# Mutating a minibinder against a DUF1795 domain-containing protein

The target is a DUF1795 domain-containing protein from a Planctomycetaceae bacterium.

Target sequence: MQRYKNHGIAFQYPEDWMLEEENNEGDTTITVTDGETSFWSLHLMRERPQVEEVIEEIETAFKGEYDEVDVERSIKQLARREAEAREISFVCLELVNTAFVRVFRTGRFTVMILCQATDHELEDARANFEAIADSLDVDLDGDILIS

Starting binder: MRSRRRRRRRRRLPFFLIRLISELRQLAVRYREYRSEFREIRRALRRNPEEAVRALEEFIRRVERSEDDRELRRQLALLLALFMRYLREREEEQ

Structure prediction before any mutation:
């Protein structure tokens, strides 16, 4: 496992995955990819939009891009807090894909996790996504995660 | 309010880019003979979207001259439309 730490967050990701970081007007996007079609991404939104607003925007984006989109809603634990979660099933290039979205809001930013894999990759990708998510730590306003 | 609409569009640009990159990855897997072309376009998209559009247009012209696969041609045309939409929305943010 390799480690990323910056911008008030830390996580670990597989040794053979590649990391890219983009910063745009105070918002940060970090993406790790396996060199195939799977990816895990983390988005930090400095303006702290409401969780429901972010969820609506990402669901709208998927429904606007694909004809058949199935969304399952849940609550998941992430970085020691509850996150709104969506599991989005859709067809791209005749392959079924699953995207996993998790969104929570902190005192510093709103965090969105988006990761995705095709059905062919899903079992292995899910294990990697879970390992990355389990390693996620978020630094929140000085009162945050005491381990 | 008008400034809220601009901020909502700003947040949608990263989602839009994520979708475009995902589609390029899947095309590269499906059309392995063009894997390097899709990889180059994907890298260009992250660096300079105008360069990515030019690369995709050149690729489409090559495919139209030498490839009978109607599904590939259709997918590339749809992808170009999405690239042009992304570029226009990005320019409106500036």
């Amino acid at each position: 496992m390799q480690r990323y730490k910056n911008h008030g967050i830390a996580f670990q990701y597989p040794e053979d995955w590649m990391l890219e970081e983009e910063n745009n007007e105070g918002d940060t996007t970090i993406t790790v990819t396996d060199g195939e079609t799977s990816f895990w991404s983390l988005h930090l939104m400095r303006e702290r939009p409401q969780v429901e607003e972010v969820i609506e925007e990402i669901e709208t984006a998927f429904k606007g891009e694909y004809d058949e989109v199935d969304v399952e809603r849940s609550i998941k634990q992430l970085a020691r807090r509850e996150a709104e979660a969506r599991e989005i099933s859709f067809v791209c290039l005749e392959l079924v894909n699953t995207a996993f979205v998790r969104v929570f809001r902190t005192g510093r930013f709103t965090v969105m996790i988006l990761c995705q894999a095709t059905d062919h990759e899903l079992e292995d990708a899910r294990a990697n996504f879970e390992a990355i998510a389990d390693s996620l730590d978020v630094d929140l306003d000085g009162d945050i995660l005491i381990s | 309010m008008r400034s809220r609409r601009r901020r909502r569009r700003r947040r949608r640009l990263p989602f839009f880019l994520i979708r475009l990159i995902s589609e390029l990855r899947q095309l590269a897997v499906r059309y392995r003979e063009y894997r390097s072309e899709f990889r180059e376009i994907r890298r260009a998209l992250r660096r300079n979207p105008e360069e990515a559009v030019r690369a995709l247009e050149e690729f489409i012209r090559r495919v139209e001259r030498s490839e009978d696969d109607r599904e590939l041609r259709r997918q590339l045309a749809l992808l170009l439309a999405l690239f042009m939409r992304y570029l226009r929305e990005r320019e409106e943010e500036q």

All structures and binding outcomes here are computer predictions, not laboratory measurements.

## Ser3Arg

This mutant scores level with the starting design, which remains the template. Neither can be placed reliably on the target, so there are no contacts to compare.

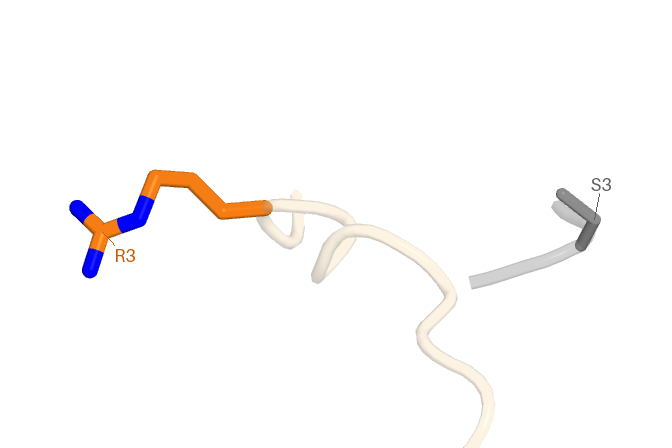
Ser3Arg, with the old binder overlaid on the new pose and no target residue near enough to draw; close-ups show old side chains in gray, new ones in orange and target residues in blue. Dashes in these pictures mark polar contacts in a single prediction; only those that persist from model to model count as bonds in the text.

## Arg19Phe/Glu71Arg

Predicted affinity is higher, and this mutant becomes the template. The binder now settles into a defined pose. Phe19, in its first helix, lies against target Ala61, Phe62, Glu65 and Tyr66, while Arg71, in its fourth helix, forms a salt bridge with target Glu94.

An aromatic ring plausibly suits that largely nonpolar patch better than arginine, and reversing the charge at 71 complements an acidic loop. Either or both could explain the gain.

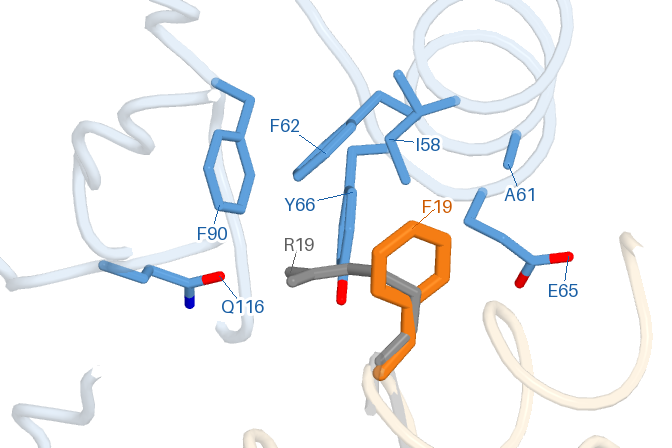
Arg19Phe among target Ile58, Ala61, Phe62, Glu65, Tyr66, Phe90 and Gln116.

## Gln26Asp

This mutant scores far below the template. Binder Gln26, in the first helix, rests on target Thr37 and hydrogen-bonds to Asn97; with aspartate, the pose becomes uncertain. The shorter side chain may fail to reach Asn97, and it brings negative charge to an already acidic target.

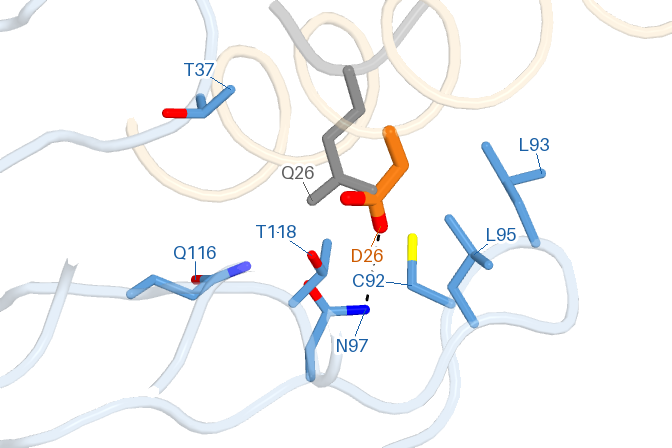
Gln26Asp near target Thr37, Cys92, Leu93, Leu95, Asn97, Gln116 and Thr118.

## Arg8Tyr/Phe15Ser

Together these first-helix mutations are predicted to be very harmful, and no reliable pose survives. In the template, Arg8 only grazes target Glu56 and Glu57, whereas Phe15 nestles among Met45, Glu57, Ile58, Ala61 and Met112. Serine is too small and polar to fill that site, making it the likelier cause, though losing the charge at 8 may contribute.

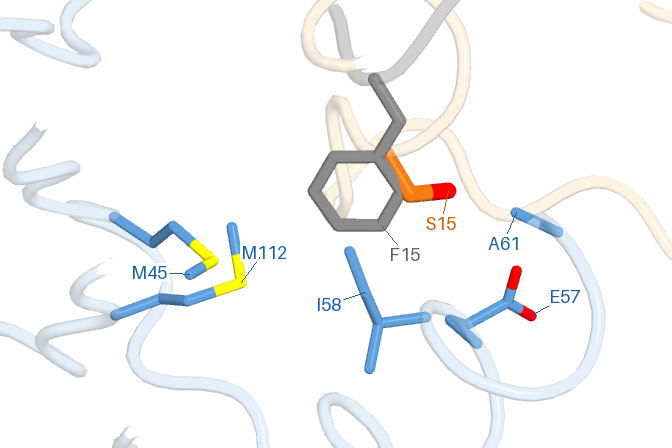
Phe15Ser beside target Met45, Glu57, Ile58, Ala61 and Met112.

## Arg25Gln

Predicted affinity is much lower, and the binder's placement becomes doubtful. Arg25, in the first helix, makes only glancing contact with target Glu20, Thr31, Thr33, Glu36, Thr37 and Phe39. Those contacts hardly explain so large a loss, but a positive charge near the glutamates may help without a formal salt bridge.

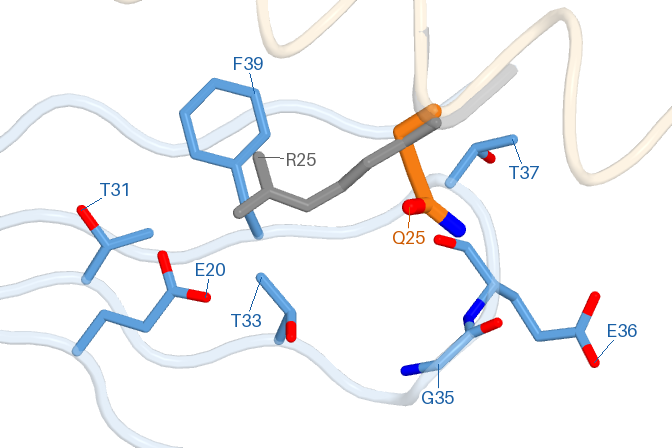
Arg25Gln, overlaid on the template's pose, near target Glu20, Thr31, Thr33, Gly35, Glu36, Thr37 and Phe39.

## Arg11Met

The mutant scores below the template and lacks a dependable pose. Binder Arg11 lies along Glu53 and Glu57 on a target helix and forms salt bridges with both. Methionine offers a similarly long, flexible chain without the charge, which suggests that ion pairing is what matters here.

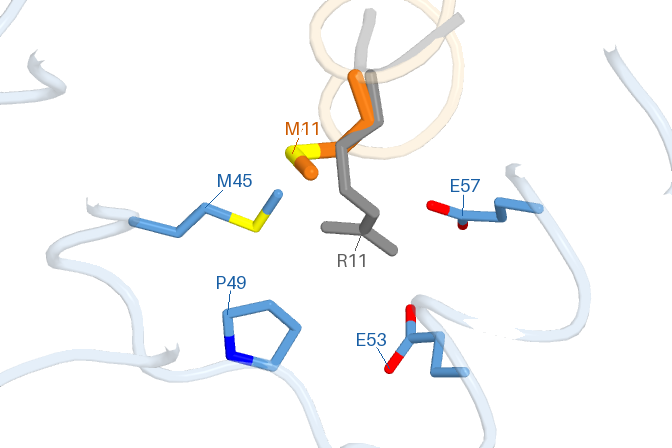
Arg11Met, overlaid on the template's pose, near target Met45, Pro49, Glu53 and Glu57.

## Arg25Glu

This charge reversal is predicted to be strongly harmful. The light contacts of binder Arg25 again give way to an unresolved pose. Glutamate could be repelled by target Glu20 and Glu36, but neutral glutamine also fares badly, so the loss of arginine's charge or reach is the simpler explanation.

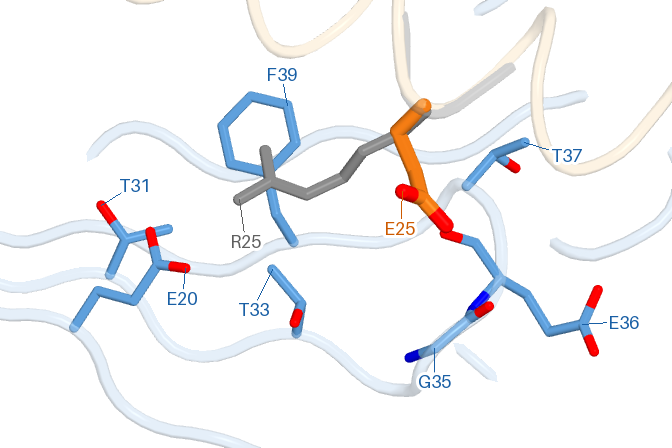
Arg25Glu, overlaid on the template's pose, near target Glu20, Thr31, Thr33, Gly35, Glu36, Thr37 and Phe39.

## Phe15Asp/Phe16Asn

Predicted affinity falls far below the template's, with no trustworthy pose. The mutations remove the Phe15 ring from its mostly hydrophobic site and the Phe16 ring from target Glu65. Asp15 would also put a negative charge beside target Glu57. Both mutants with a small polar residue at 15 do poorly, consistent with a need for nonpolar bulk, although neither changes that position alone.

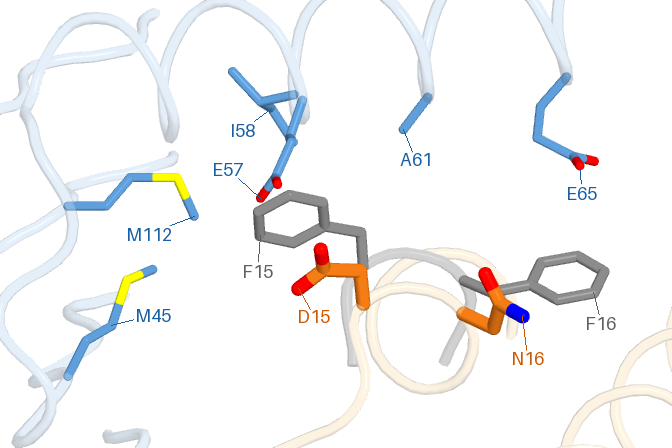
Phe15Asp/Phe16Asn, overlaid on the template's pose, near target Met45, Glu57, Ile58, Ala61, Glu65 and Met112.

## Glu23Val/Gln75Tyr

This pair scores about the same as the template and is not carried forward. In the first helix, Glu23 hydrogen-bonds to target Tyr66 and touches Cys92 and Leu93; valine keeps only the Leu93 contact. In the fourth helix, Gln75 rests on Leu93, whereas tyrosine covers Leu93 and Glu94 and hydrogen-bonds to both, using the backbone of Leu93. A loss at 23 may cancel a gain at 75, or both mutations may be neutral.

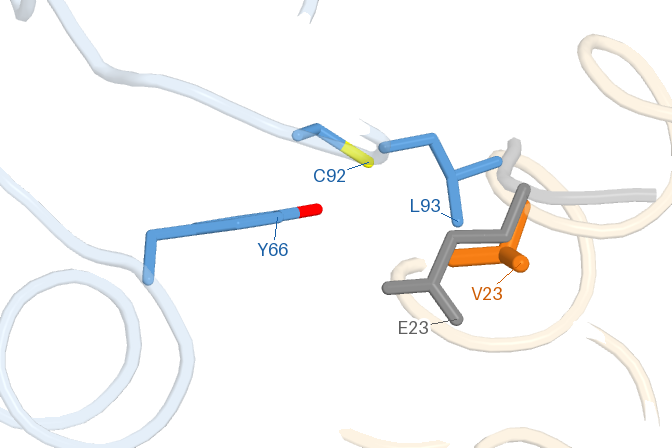
Glu23Val beside target Tyr66, Cys92 and Leu93.

## Gln75Phe

Predicted affinity is much higher, and the mutant becomes the template. Where binder Gln75 touches only target Leu93, phenylalanine packs across both Leu93 and Glu94. The ring probably buries more of this loop's nonpolar surface, and it needs no hydrogen bond to help. That makes cancellation in the preceding mutant more plausible, though tyrosine is not tested alone.

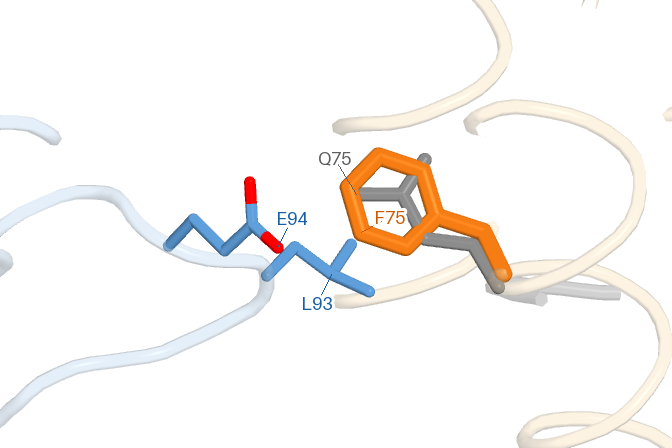
Gln75Phe against target Leu93 and Glu94.

## Arg30Lys

This mutation is predicted to be very harmful, despite preserving the charge. Arg30, in the binder's first helix, hydrogen-bonds to the backbone of target Leu93 and lies against Leu93 and Leu95. Lysine makes no lasting contact. The site appears to need the reach and flat, hydrogen-bonding guanidinium group of arginine.

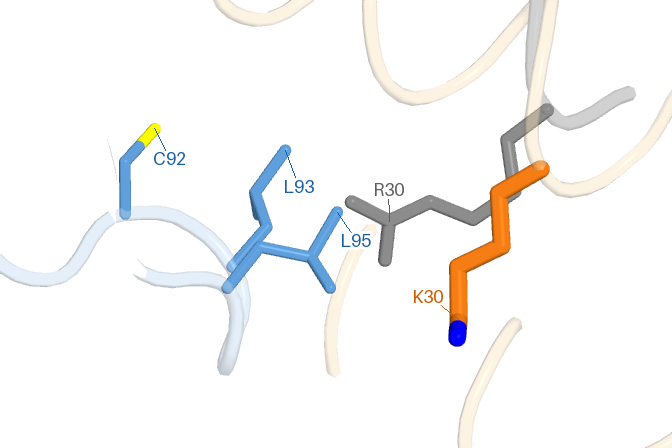
Arg30Lys near target Cys92, Leu93 and Leu95.

## Phe19Tyr

The mutant scores far below the template. Binder Tyr19 keeps the contact with target Phe62 but leaves Ala61, Glu65 and Tyr66 for Leu114 and a hydrogen bond to Gln116. Elsewhere, binder Arg11 stops packing against target Glu57, and binder Arg42 loses its salt bridge to Glu20. Accommodating the hydroxyl seems to shift the ring and disturb the wider interface, at a cost the new hydrogen bond does not repay.

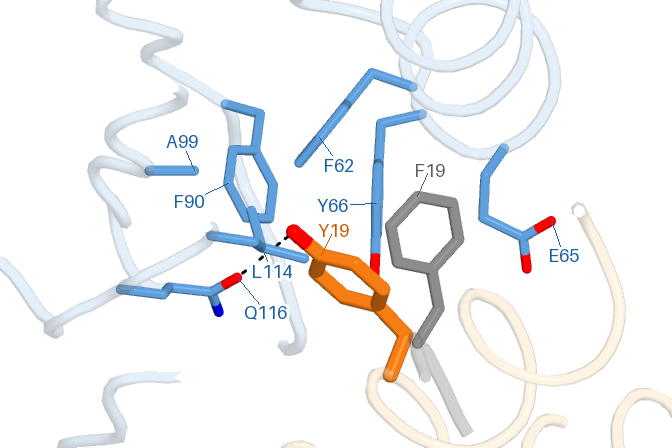
Phe19Tyr among target Phe62, Glu65, Tyr66, Phe90, Ala99, Leu114 and Gln116.

## Arg9Lys/Arg42Phe

These mutations are predicted to be harmless but bring no gain, so the template stays. Binder position 9 has no persistent target contact with either residue. In the second helix, Phe42 gives up the arginine's salt bridge to target Glu20 and finds no new partner. The binder also loses the Arg46 bridge to Glu22 and the Phe16 contact with Glu65, suggesting that these interactions are dispensable.

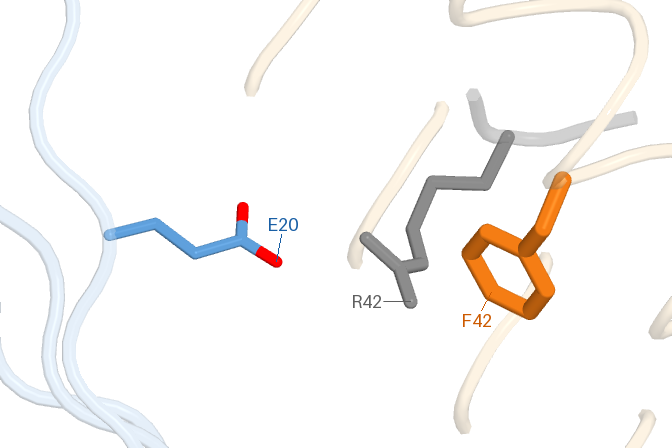
Arg42Phe near target Glu20.

## Glu23Gln

Predicted affinity is far lower, and the pose is no longer well defined. Binder Glu23 hydrogen-bonds to target Tyr66 and contacts Cys92 and Leu93, and a neutral amide may accept that bond less well. Yet valine is tolerated alongside Tyr75 on the earlier template, so the bond cannot be called essential. The contacts leave the size of this loss unexplained.

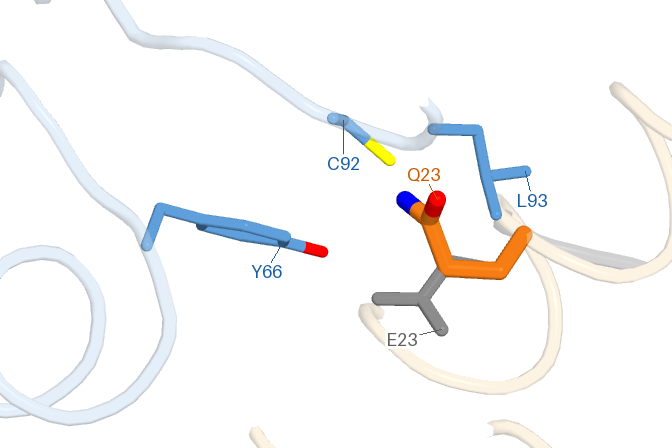
Glu23Gln, overlaid on the template's pose, near target Tyr66, Cys92 and Leu93.

## Leu82Lys

This mutant scores above the template and replaces it. Leu82, in the binder's fourth helix, merely brushes target Glu65, while lysine lies along it and forms a salt bridge. A long, positive side chain is probably the better match for this acidic neighbor.

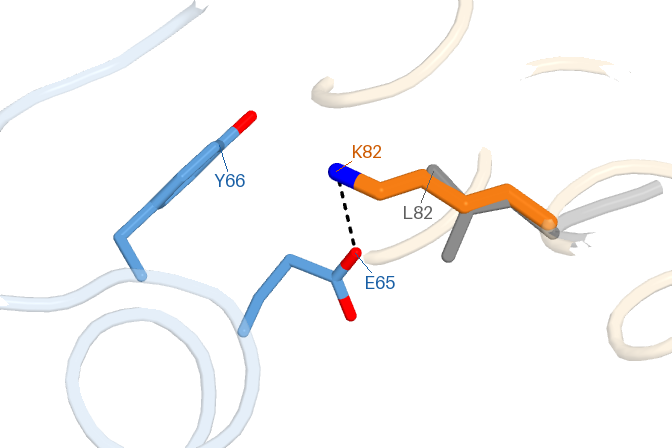
Leu82Lys beside target Glu65 and Tyr66.

## Pro14Leu

The mutation is predicted to be helpful and is kept. Binder Pro14 has no stable target contact, and leucine only skims target Thr29 and His43. Binder Arg8 also gains a salt bridge to Glu57. With so little new packing, the benefit may come from removing a proline from the first helix, which could steady the neighboring contacts.

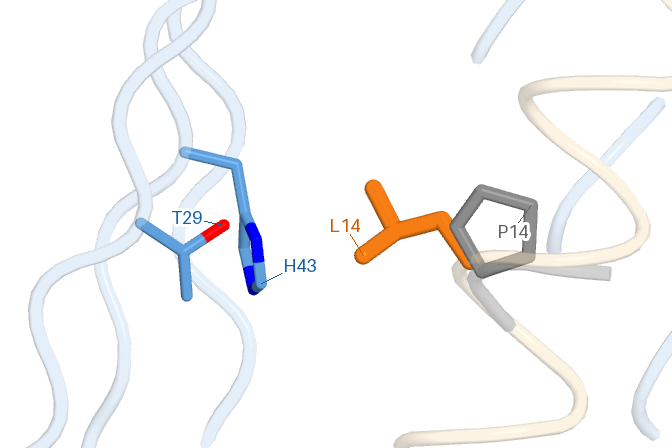
Pro14Leu near target Thr29 and His43.

## The resulting design

The best design carries Pro14Leu/Arg19Phe/Glu71Arg/Gln75Phe/Leu82Lys. Its predicted affinity is far higher than that of the starting design, and its interface is modelled with confidence.

Final binder: MRSRRRRRRRRRLLFFLIFLISELRQLAVRYREYRSEFREIRRALRRNPEEAVRALEEFIRRVERSEDDRRLRRFLALLLAKFMRYLREREEEQ

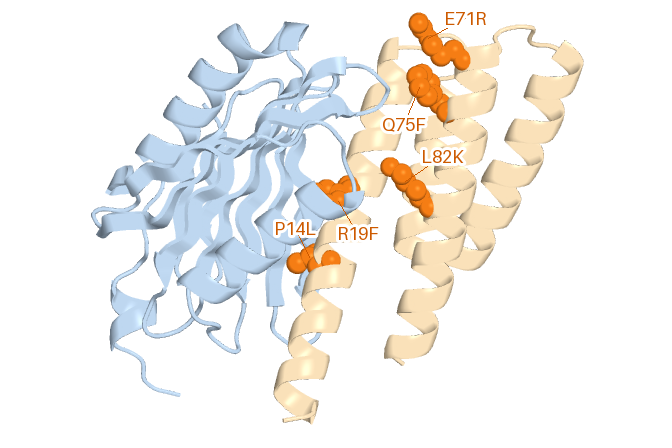
The whole final complex, with the target in pale blue, the binder in pale orange and side chains that differ from the start as orange spheres.

## What this target wants from a binder

The predictions favor a hydrophobic helix face flanked by positive charge. Binder Phe15 and Phe19 supply nonpolar rings against the target helix bearing Ile58, Ala61 and Phe62, with Ile18 reaching Phe39, His43 and Leu114. A further ring, Phe75, covers the target's Leu93 and Glu94 loop.

Polar contacts appear to need particular shapes: binder Gln26 for target Asn97, and Arg30 for the Leu93 backbone. Glu23 and Arg25 are also worth keeping, although the reasons are less clear. Around the rim, the predictions favor Arg11 facing target Glu53 and Glu57, and Lys82 facing Glu65. Arg71 pairs with Glu94 but is never tested alone, while Arg42 seems replaceable.

The predictions argue against proline at 14, small polar residues at 15, a ring hydroxyl at 19, and acidic residues at 25 or 26. Even conservative swaps deserve caution, since Phe19Tyr, Glu23Gln and Arg30Lys each sharply lower predicted affinity.